# Mutating a minibinder against a streptococcal MarR regulator

The target is a MarR family transcriptional regulator from Streptococcus.

Target sequence: MNSIRKQFSDLYDKALIRYQTSPLRSTDFPDMSANEEHYIDILYGLGQTTLTEFSEKAKISKPAATRIIHAFLKKGYLEKTPSQTDKRVFYLELIPDLQEHCRKNFQLADTIFSDMLLVLTEEERDQLSYLITKVNKEFDA

Starting binder sequence: SGAYRILMIYKIFYVIYSALFESQLDEEEKEVMKEIKEIFDEAEKNKYADVNEETLKRLRDLRKKL

Structure prediction before any mutation:
Amino acid sequence: MNSIRKQFSDLYDKALIRYQTSPLRSTDFPDMSANEEHYIDILYGLGQTTLTEFSEKAKISKPAATRIIHAFLKKGYLEKTPSQTDKRVFYLELIPDLQEHCRKNFQLADTIFSDMLLVLTEEERDQLSYLITKVNKEFDA
Amino acid sequence: SGAYRILMIYKIFYVIYSALFESQLDEEEKEVMKEIKEIFDEAEKNKYADVNEETLKRLRDLRKKL
Repeated sequence: MNSIRKQFSDLYDKALIRYQTSPLRSTDFPDMSANEEHYIDILYGLGQTTLTEFSEKAKISKPAATRIIHAFLKKGYLEKTPSQTDKRVFYLELIPDLQEHCRKNFQLADTIFSDMLLVLTEEERDQLSYLITKVNKEFDA
Repeated sequence: SGAYRILMIYKIFYVIYSALFESQLDEEEKEVMKEIKEIFDEAEKNKYADVNEETLKRLRDLRKKL
């Protein structure tokens, strides 16, 4: 059966293979564990942040967040900047090399999926956008 | 290692596939989807501490059954 289900699975498999084999994928931090990557992705999404904001976004306790932040500071993954308005407050941000690592890998994934849509004509992309928008209006979480 | 990012790509596939096609699955495929969900639920529960290349291999093998 050449169903939409089969087509979706095949398309997704092609996209995943392109991601995994792309020379554009950053491997600058190859020893980072999946646990560390999870928290690094959260920090990347937050940008400049505080311990409290990180703890809330990651859905972990402040003591757990403190341990993670201390480990990342020791590894040189984070920069710490004091607040100009409250010297007891520190802002946290990923070092530029790690920001670039994350940016490259997010951009690669986005590019692969957008490139798949370029096989469509402009009219076909407009039709797809209309259908997705229609479904999104009627689907409420 | 990049395992977390690849796991998240598999999770996106699972969420979309389930939302679109769950009603079309036979019983064997439903068991496959349940097993995939368990891998994601356990990984999230453990804050991805146990996610590695074996996890990704298992997901890849399960997805091929769909």

Nothing here is measured in the laboratory: all structures and effects on binding are a model's predictions.

## Trial 1: Y to D at position 4

Q: Binder Y4, in helix 1, rests against target A34, E37, H38 and D41, hydrogen bonding to E37 and H38. Does aspartate give stronger binding than the starting template?

A: No, predicted binding weakens sharply, and the binder cannot be placed reliably. Aspartate probably sacrifices the ring's packing while repelling target E37 and D41. The template stays.

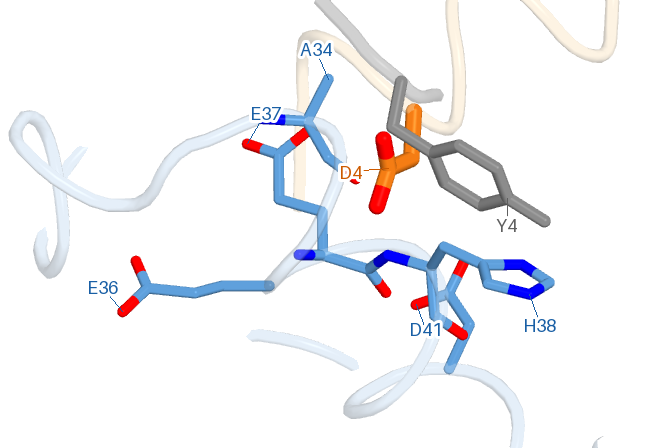
Y to D at position 4, overlaid on the template's pose, with the old side chain gray, the new orange, and target A34, E37, H38 and D41 blue. Throughout, dashed lines are the polar contacts of just the one model drawn; the text counts only contacts that most of the models share.

## Trial 2: Q to L at position 24

Q: Binder Q24, in helix 1, only grazes target R5. How does leucine affect the bound state?

A: The modelled complex is stabilised. Leucine meets target M1, and this hydrophobic contact seems to outweigh a lost hydrogen bond from binder R63 to target S9. The mutation joins the template.

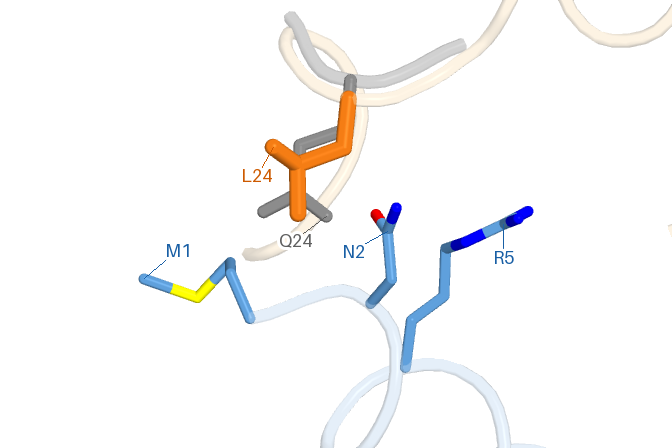
Q to L at position 24, beside target M1, N2 and R5.

## Trial 3: I to M at position 9

Q: Binder I9, in helix 1, touches target Y19. Is the methionine variant tighter or looser?

A: Tighter, by prediction. Methionine contacts target L16, Y19 and F113, and its backbone hydrogen bonds to Y12. Its flexible chain probably reaches further into this hydrophobic patch. Elsewhere, binder R63 gains hydrogen bonds to target S9, while binder Y48 loses its bond to target N35. The mutation is kept.

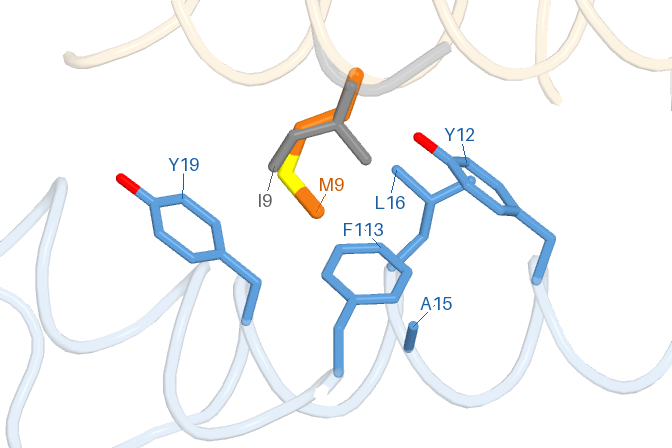
I to M at position 9, among target Y12, L16, Y19 and F113.

## Trial 4: V to A at position 32, K to H at 47, A to S at 49

Q: Binder V32, in helix 2, has no lasting target contact. In a binder loop, K47 bonds through its backbone to target N35, which A49 brushes. Do these mutations strengthen binding?

A: Yes, stronger binding is predicted, and all three enter the template. The contacts are unchanged and do not explain the gain.

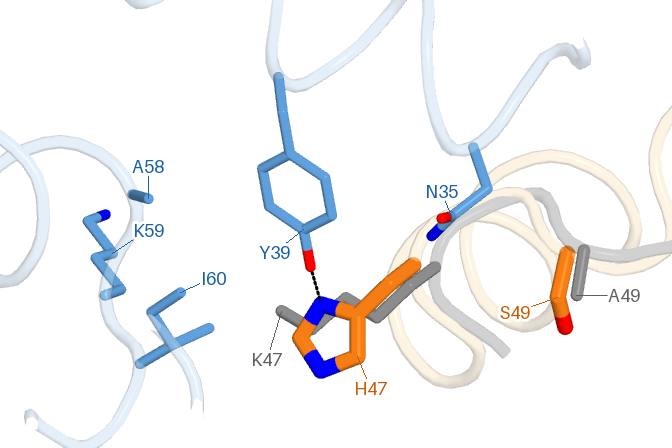
K to H at position 47 and A to S at 49, near target N35 and Y39.

## Trial 5: F to L at position 21

Q: Binder F21, in helix 1, lies against target I4, R5 and F8. What does leucine do to the complex?

A: The modelled complex is greatly destabilised. Leucine retains only target R5, apparently being too small to span the patch. The template keeps phenylalanine.

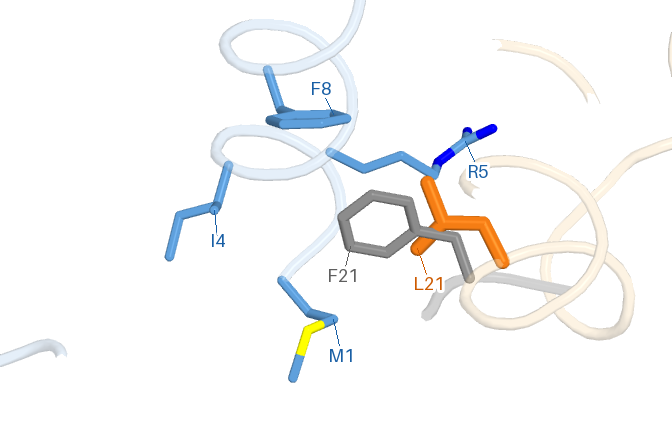
F to L at position 21, facing target I4, R5 and F8.

## Trial 6: Y to N at position 4, R to Y at 5, L to W at 25

Q: Binder Y4 covers the patch around target H38, binder R5 contacts target Y19 and F106, and binder loop residue L25 touches target R5. Is this variant tighter or looser?

A: Far looser in the prediction, with no dependable pose, so it is dropped. Losing the Y4 ring may contribute, as trial 1 suggests, but the effects cannot be separated.

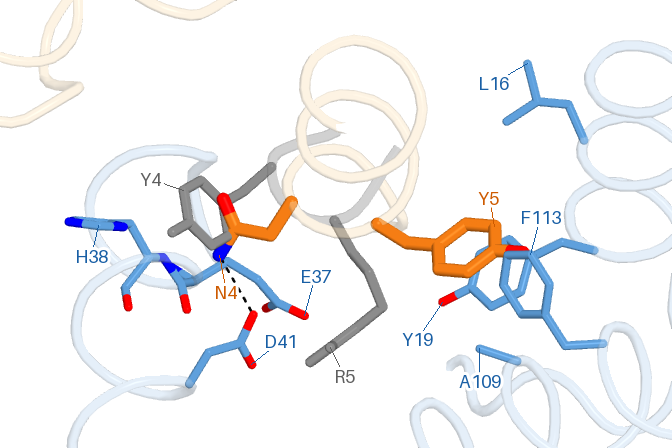
Y to N at position 4 and R to Y at 5, near target Y19, H38 and D41.

## Trial 7: I to L at position 6, Y to W at 10, L to P at 20

Q: Along binder helix 1, I6 contacts target Y19 and Q20, Y10 meets target L16, and L20 skims target M1. Do these mutations strengthen binding?

A: No, computed binding falls steeply and the placement becomes uncertain. Proline may disrupt the helix, though either other mutation could matter. None is kept.

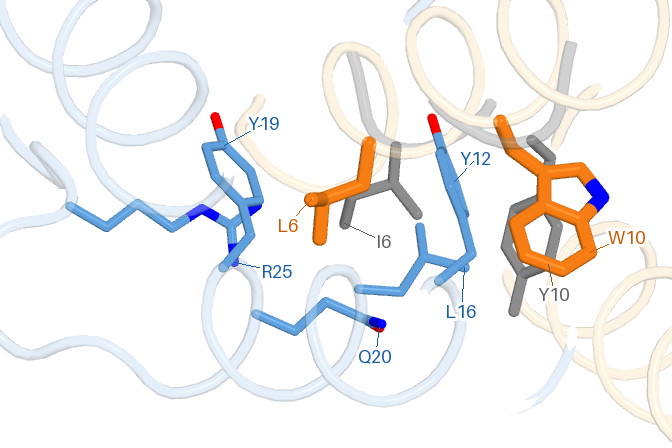
I to L at position 6 and Y to W at 10, overlaid on the template's pose near target L16, Y19 and Q20.

## Trial 8: E to Q at position 29

Q: Binder E29, in helix 2, forms a salt bridge with target R5. How does glutamine affect the bound state?

A: It is predicted to destabilise it. Glutamine hardly touches target R5, and binder L25 loses that contact too. Since size is nearly unchanged, the missing charge is the likely cause. Glutamate stays.

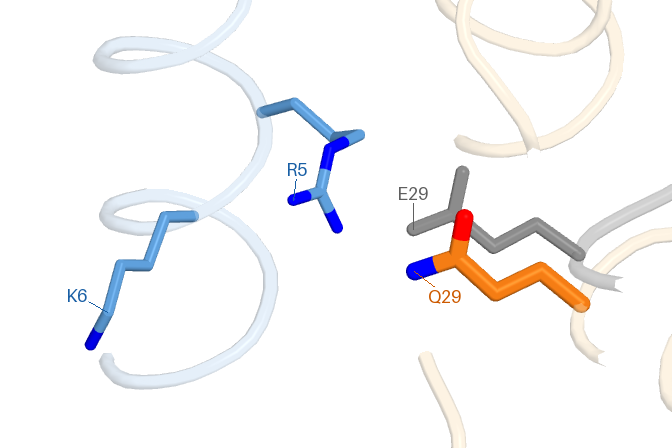
E to Q at position 29, beside target R5 and K6.

## Trial 9: F to I at position 13

Q: Binder F13, midway along helix 1, nestles against target F8, S9 and Y12. Is the isoleucine variant tighter or looser?

A: Looser, the model predicts. Isoleucine keeps target F8 and Y12, but binder Y17 and F21 both lose target F8, suggesting that the ring helps seat its neighbours. The template is unchanged.

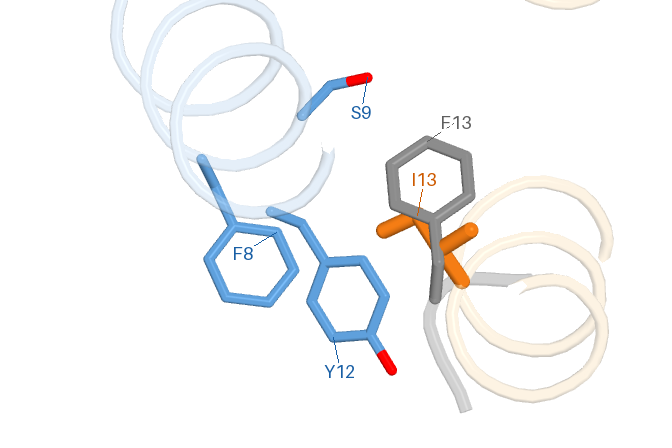
F to I at position 13, against target F8, S9 and Y12.

## Trial 10: I to K at position 16, F to L at 21, Y to F at 48

Q: Binder I16 touches target F8, binder F21 spans target I4, R5 and F8, and binder Y48 meets target A34 and H38. Do these mutations strengthen binding?

A: No, predicted binding is much weaker, without a trustworthy pose. The leucine is already costly alone, and lysine may add a penalty by placing charge against target F8. All are discarded.

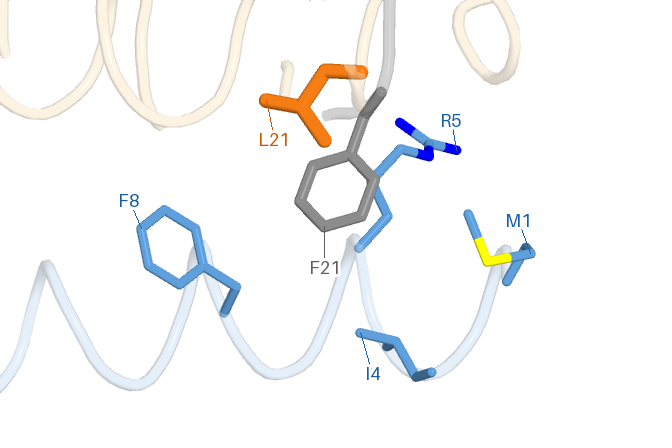
F to L at position 21, overlaid on the template's pose beside target I4, R5 and F8.

## Trial 11: G to K at position 2, A to S at 3, L to P at 20

Q: The backbones of binder G2 and A3 hydrogen bond to target E37, while binder L20 grazes target M1. How does the complex respond?

A: It is strongly destabilised in the model, with no settled arrangement. The proline shared with trial 7 is a plausible helix breaker, but is not isolated. The template stands.

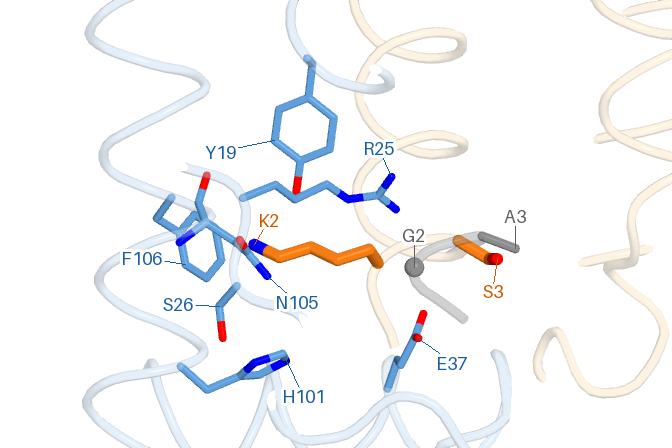
G to K at position 2 and A to S at 3, overlaid on the template's pose near target R25 and E37.

## Trial 12: Y to S at position 4, E to G at 53, R to M at 63

Q: Binder Y4 sits against target H38 and its neighbours. In binder helix 3, E53 makes no steady contact, while R63 hydrogen bonds to target S9 and pairs with target D13. Is this variant tighter or looser?

A: Much looser, by prediction, and it cannot be placed confidently. Removing both an aromatic anchor and a salt bridge plausibly contributes, and glycine may weaken the helix. Nothing carries forward.

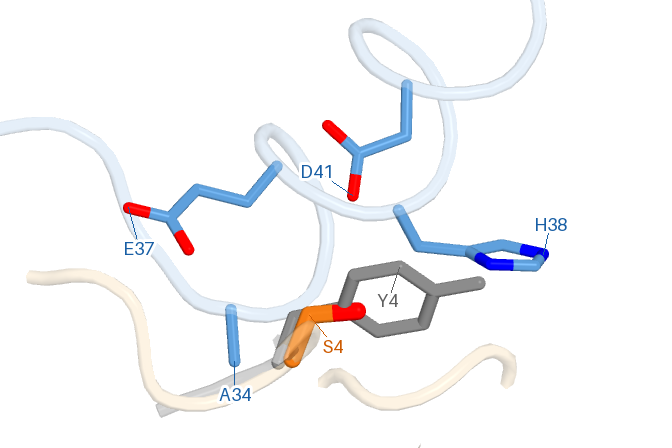
Y to S at position 4, beside target A34, E37, H38 and D41.

## Trial 13: M to L at position 9, F to E at 13, L to A at 66

Q: Binder M9 contacts target L16, Y19 and F113, binder F13 meets target F8, S9 and Y12, and binder L66 bonds through its backbone to target R5. Do these mutations strengthen binding?

A: No, modelled binding weakens greatly. Leucine misses target Y19 and F113, glutamate hydrogen bonds to target S9, and alanine keeps the backbone bond. Shorter reach and a charge among aromatic rings may both hurt. The variant is dropped.

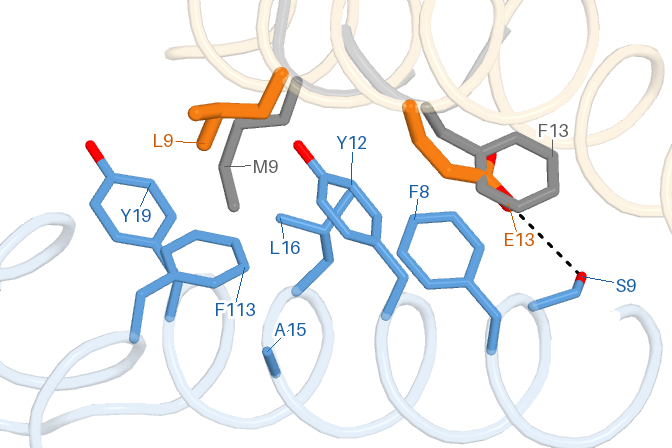
M to L at position 9 and F to E at 13, among target F8, Y12, L16 and F113.

## Trial 14: M to Y at position 9

Q: Binder M9 reaches target L16, Y19 and F113. What does tyrosine do to the bound state?

A: The computed complex is destabilised. Tyrosine touches target A109 instead of F113, and binder I12 loses target Y12. The rigid ring probably fits less well, and methionine stays.

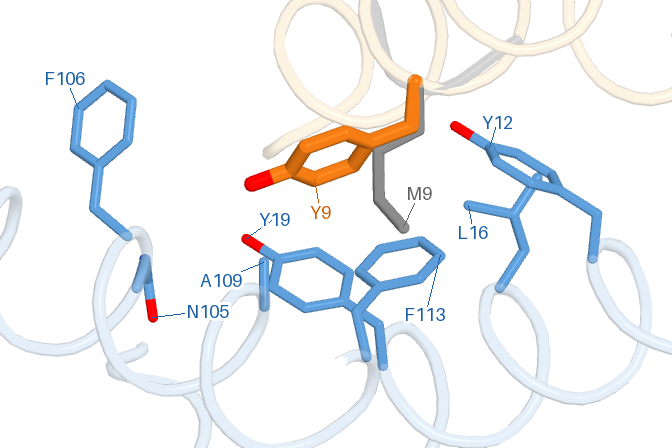
M to Y at position 9, among target L16, Y19, A109 and F113.

## Trial 15: Y to F at position 10, I to N at 12, F to M at 21

Q: In binder helix 1, Y10 touches target L16, I12 meets target Y12, and F21 covers target I4, R5 and F8. Is this variant tighter or looser?

A: It is predicted to be far looser, with no reliable pose. Losing the F21 ring is one suspect, given trial 5, though the other mutations may contribute. None is retained.

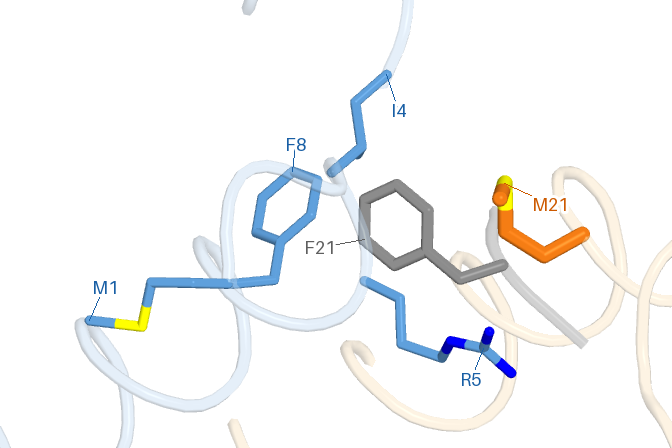
F to M at position 21, facing target I4, R5 and F8.

## Trial 16: G to H at position 2

Q: Binder G2, just before helix 1, offers a backbone hydrogen bond to target E37. Does histidine strengthen binding?

A: No, predicted binding weakens. Histidine bonds to target R25 and S26, but the binder's first three residues release target E37, and binder M9 loses target F113. Glycine probably lets the chain end sit closer, and it stays.

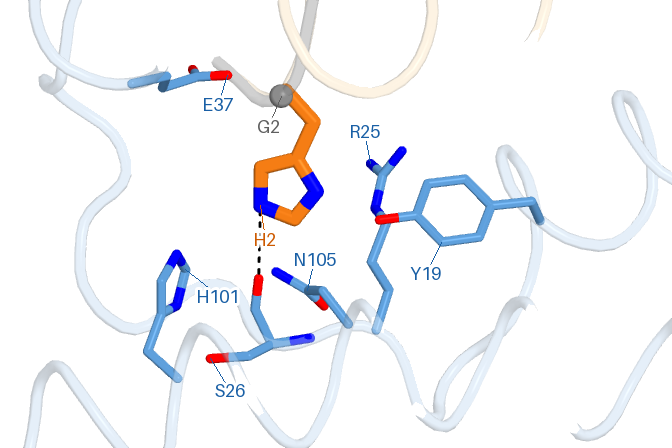
G to H at position 2, near target R25, S26 and E37.

## Trial 17: E to Y at position 29

Q: Binder E29 pairs with the positive charge of target R5. How does tyrosine affect the complex?

A: The modelled complex is severely destabilised, and its geometry becomes uncertain. Like glutamine, tyrosine removes the charge, and its bulk may explain the larger penalty. The template keeps glutamate.

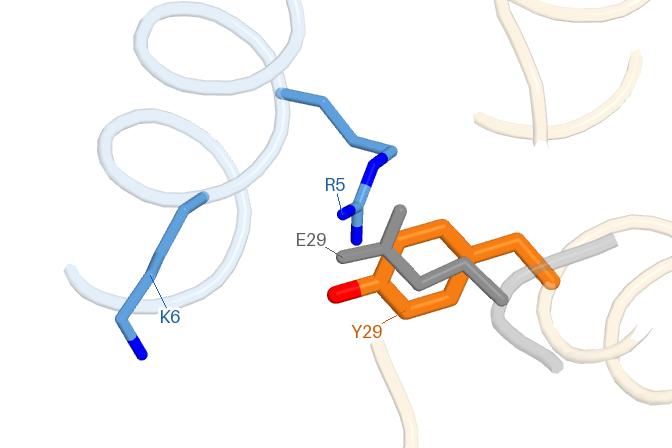
E to Y at position 29, beside target R5 and K6.

## Trial 18: M to I at position 9

Q: Binder M9 contacts target L16, Y19 and F113, with a backbone bond to Y12. Is the binder tighter or looser with its original isoleucine?

A: Far looser, according to the model. Isoleucine retains target L16 and Y19 but loses F113 and the Y12 bond, again suggesting that methionine's reach matters. The reversal is rejected.

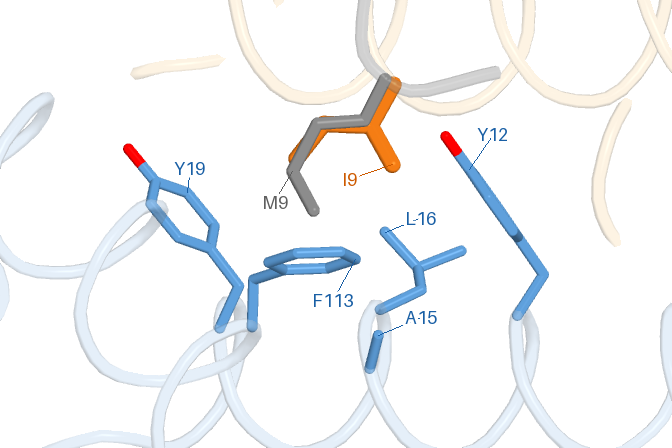
M to I at position 9, among target Y12, L16, Y19 and F113.

## Trial 19: I to G at position 12, L to F at 24, I to M at 36

Q: Binder I12 touches target Y12, binder L24 meets target M1 and R5, and binder I36, in helix 2, has no steady contact. Do these mutations strengthen binding?

A: Yes, stronger binding is predicted, and all three are kept. Glycine scarcely touches target Y12, phenylalanine rests on target M1, and methionine makes no lasting contact. Binder F13 gains a backbone hydrogen bond to target Y12, while binder A3 loses its bond to target E37. Glycine may make room for the target's tyrosine, but no single mutation can be credited.

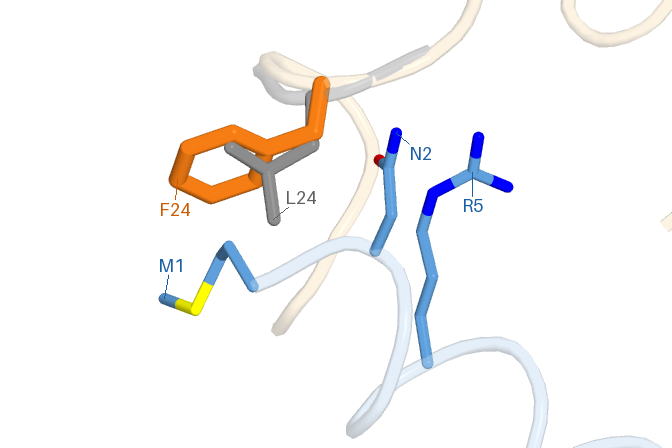
L to F at position 24, beside target M1, N2 and R5.

## The resulting design

The trial 19 variant is the best overall, with a confidently modelled interface and a far better predicted outcome than the start. It carries I to M at position 9, I to G at 12, Q to F at 24, V to A at 32, I to M at 36, K to H at 47 and A to S at 49.

Final sequence: SGAYRILMMYKGFYVIYSALFESFLDEEEKEAMKEMKEIFDEAEKNHYSDVNEETLKRLRDLRKKL

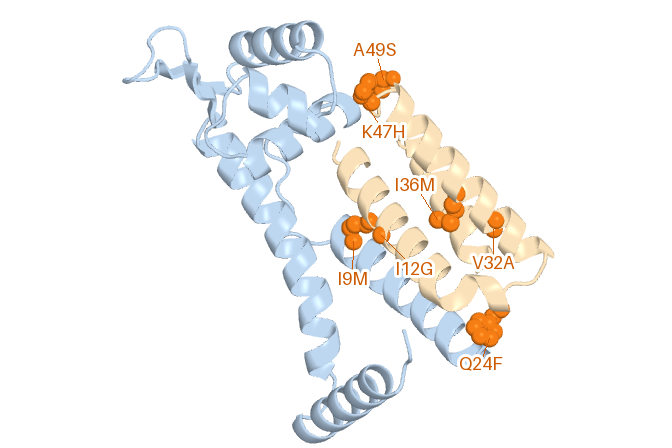
The final complex, with the target pale blue, the binder pale orange and side chains changed from the start as orange spheres.

## What this target wants from a binder

The predictions favor a largely hydrophobic face on binder helix 1. Single mutations support tyrosine at position 4 against target H38, flexible methionine at 9 reaching target F113, and phenylalanines at 13 and 21 around target F8. A hydrophobic residue at 24 extends this face to target M1.

At the edges, they favor glycine at binder position 2, with its backbone bonded to target E37, and a negative charge at 29 facing target R5. Binder R63 pairs with target D13, although its contribution is never isolated.

The predictions argue against replacing the rings at binder positions 4, 13 and 21 with smaller or charged side chains, putting branched or aromatic residues at 9, or neutralising 29. Proline in helix 1 also looks risky, though that evidence comes only from combined mutations.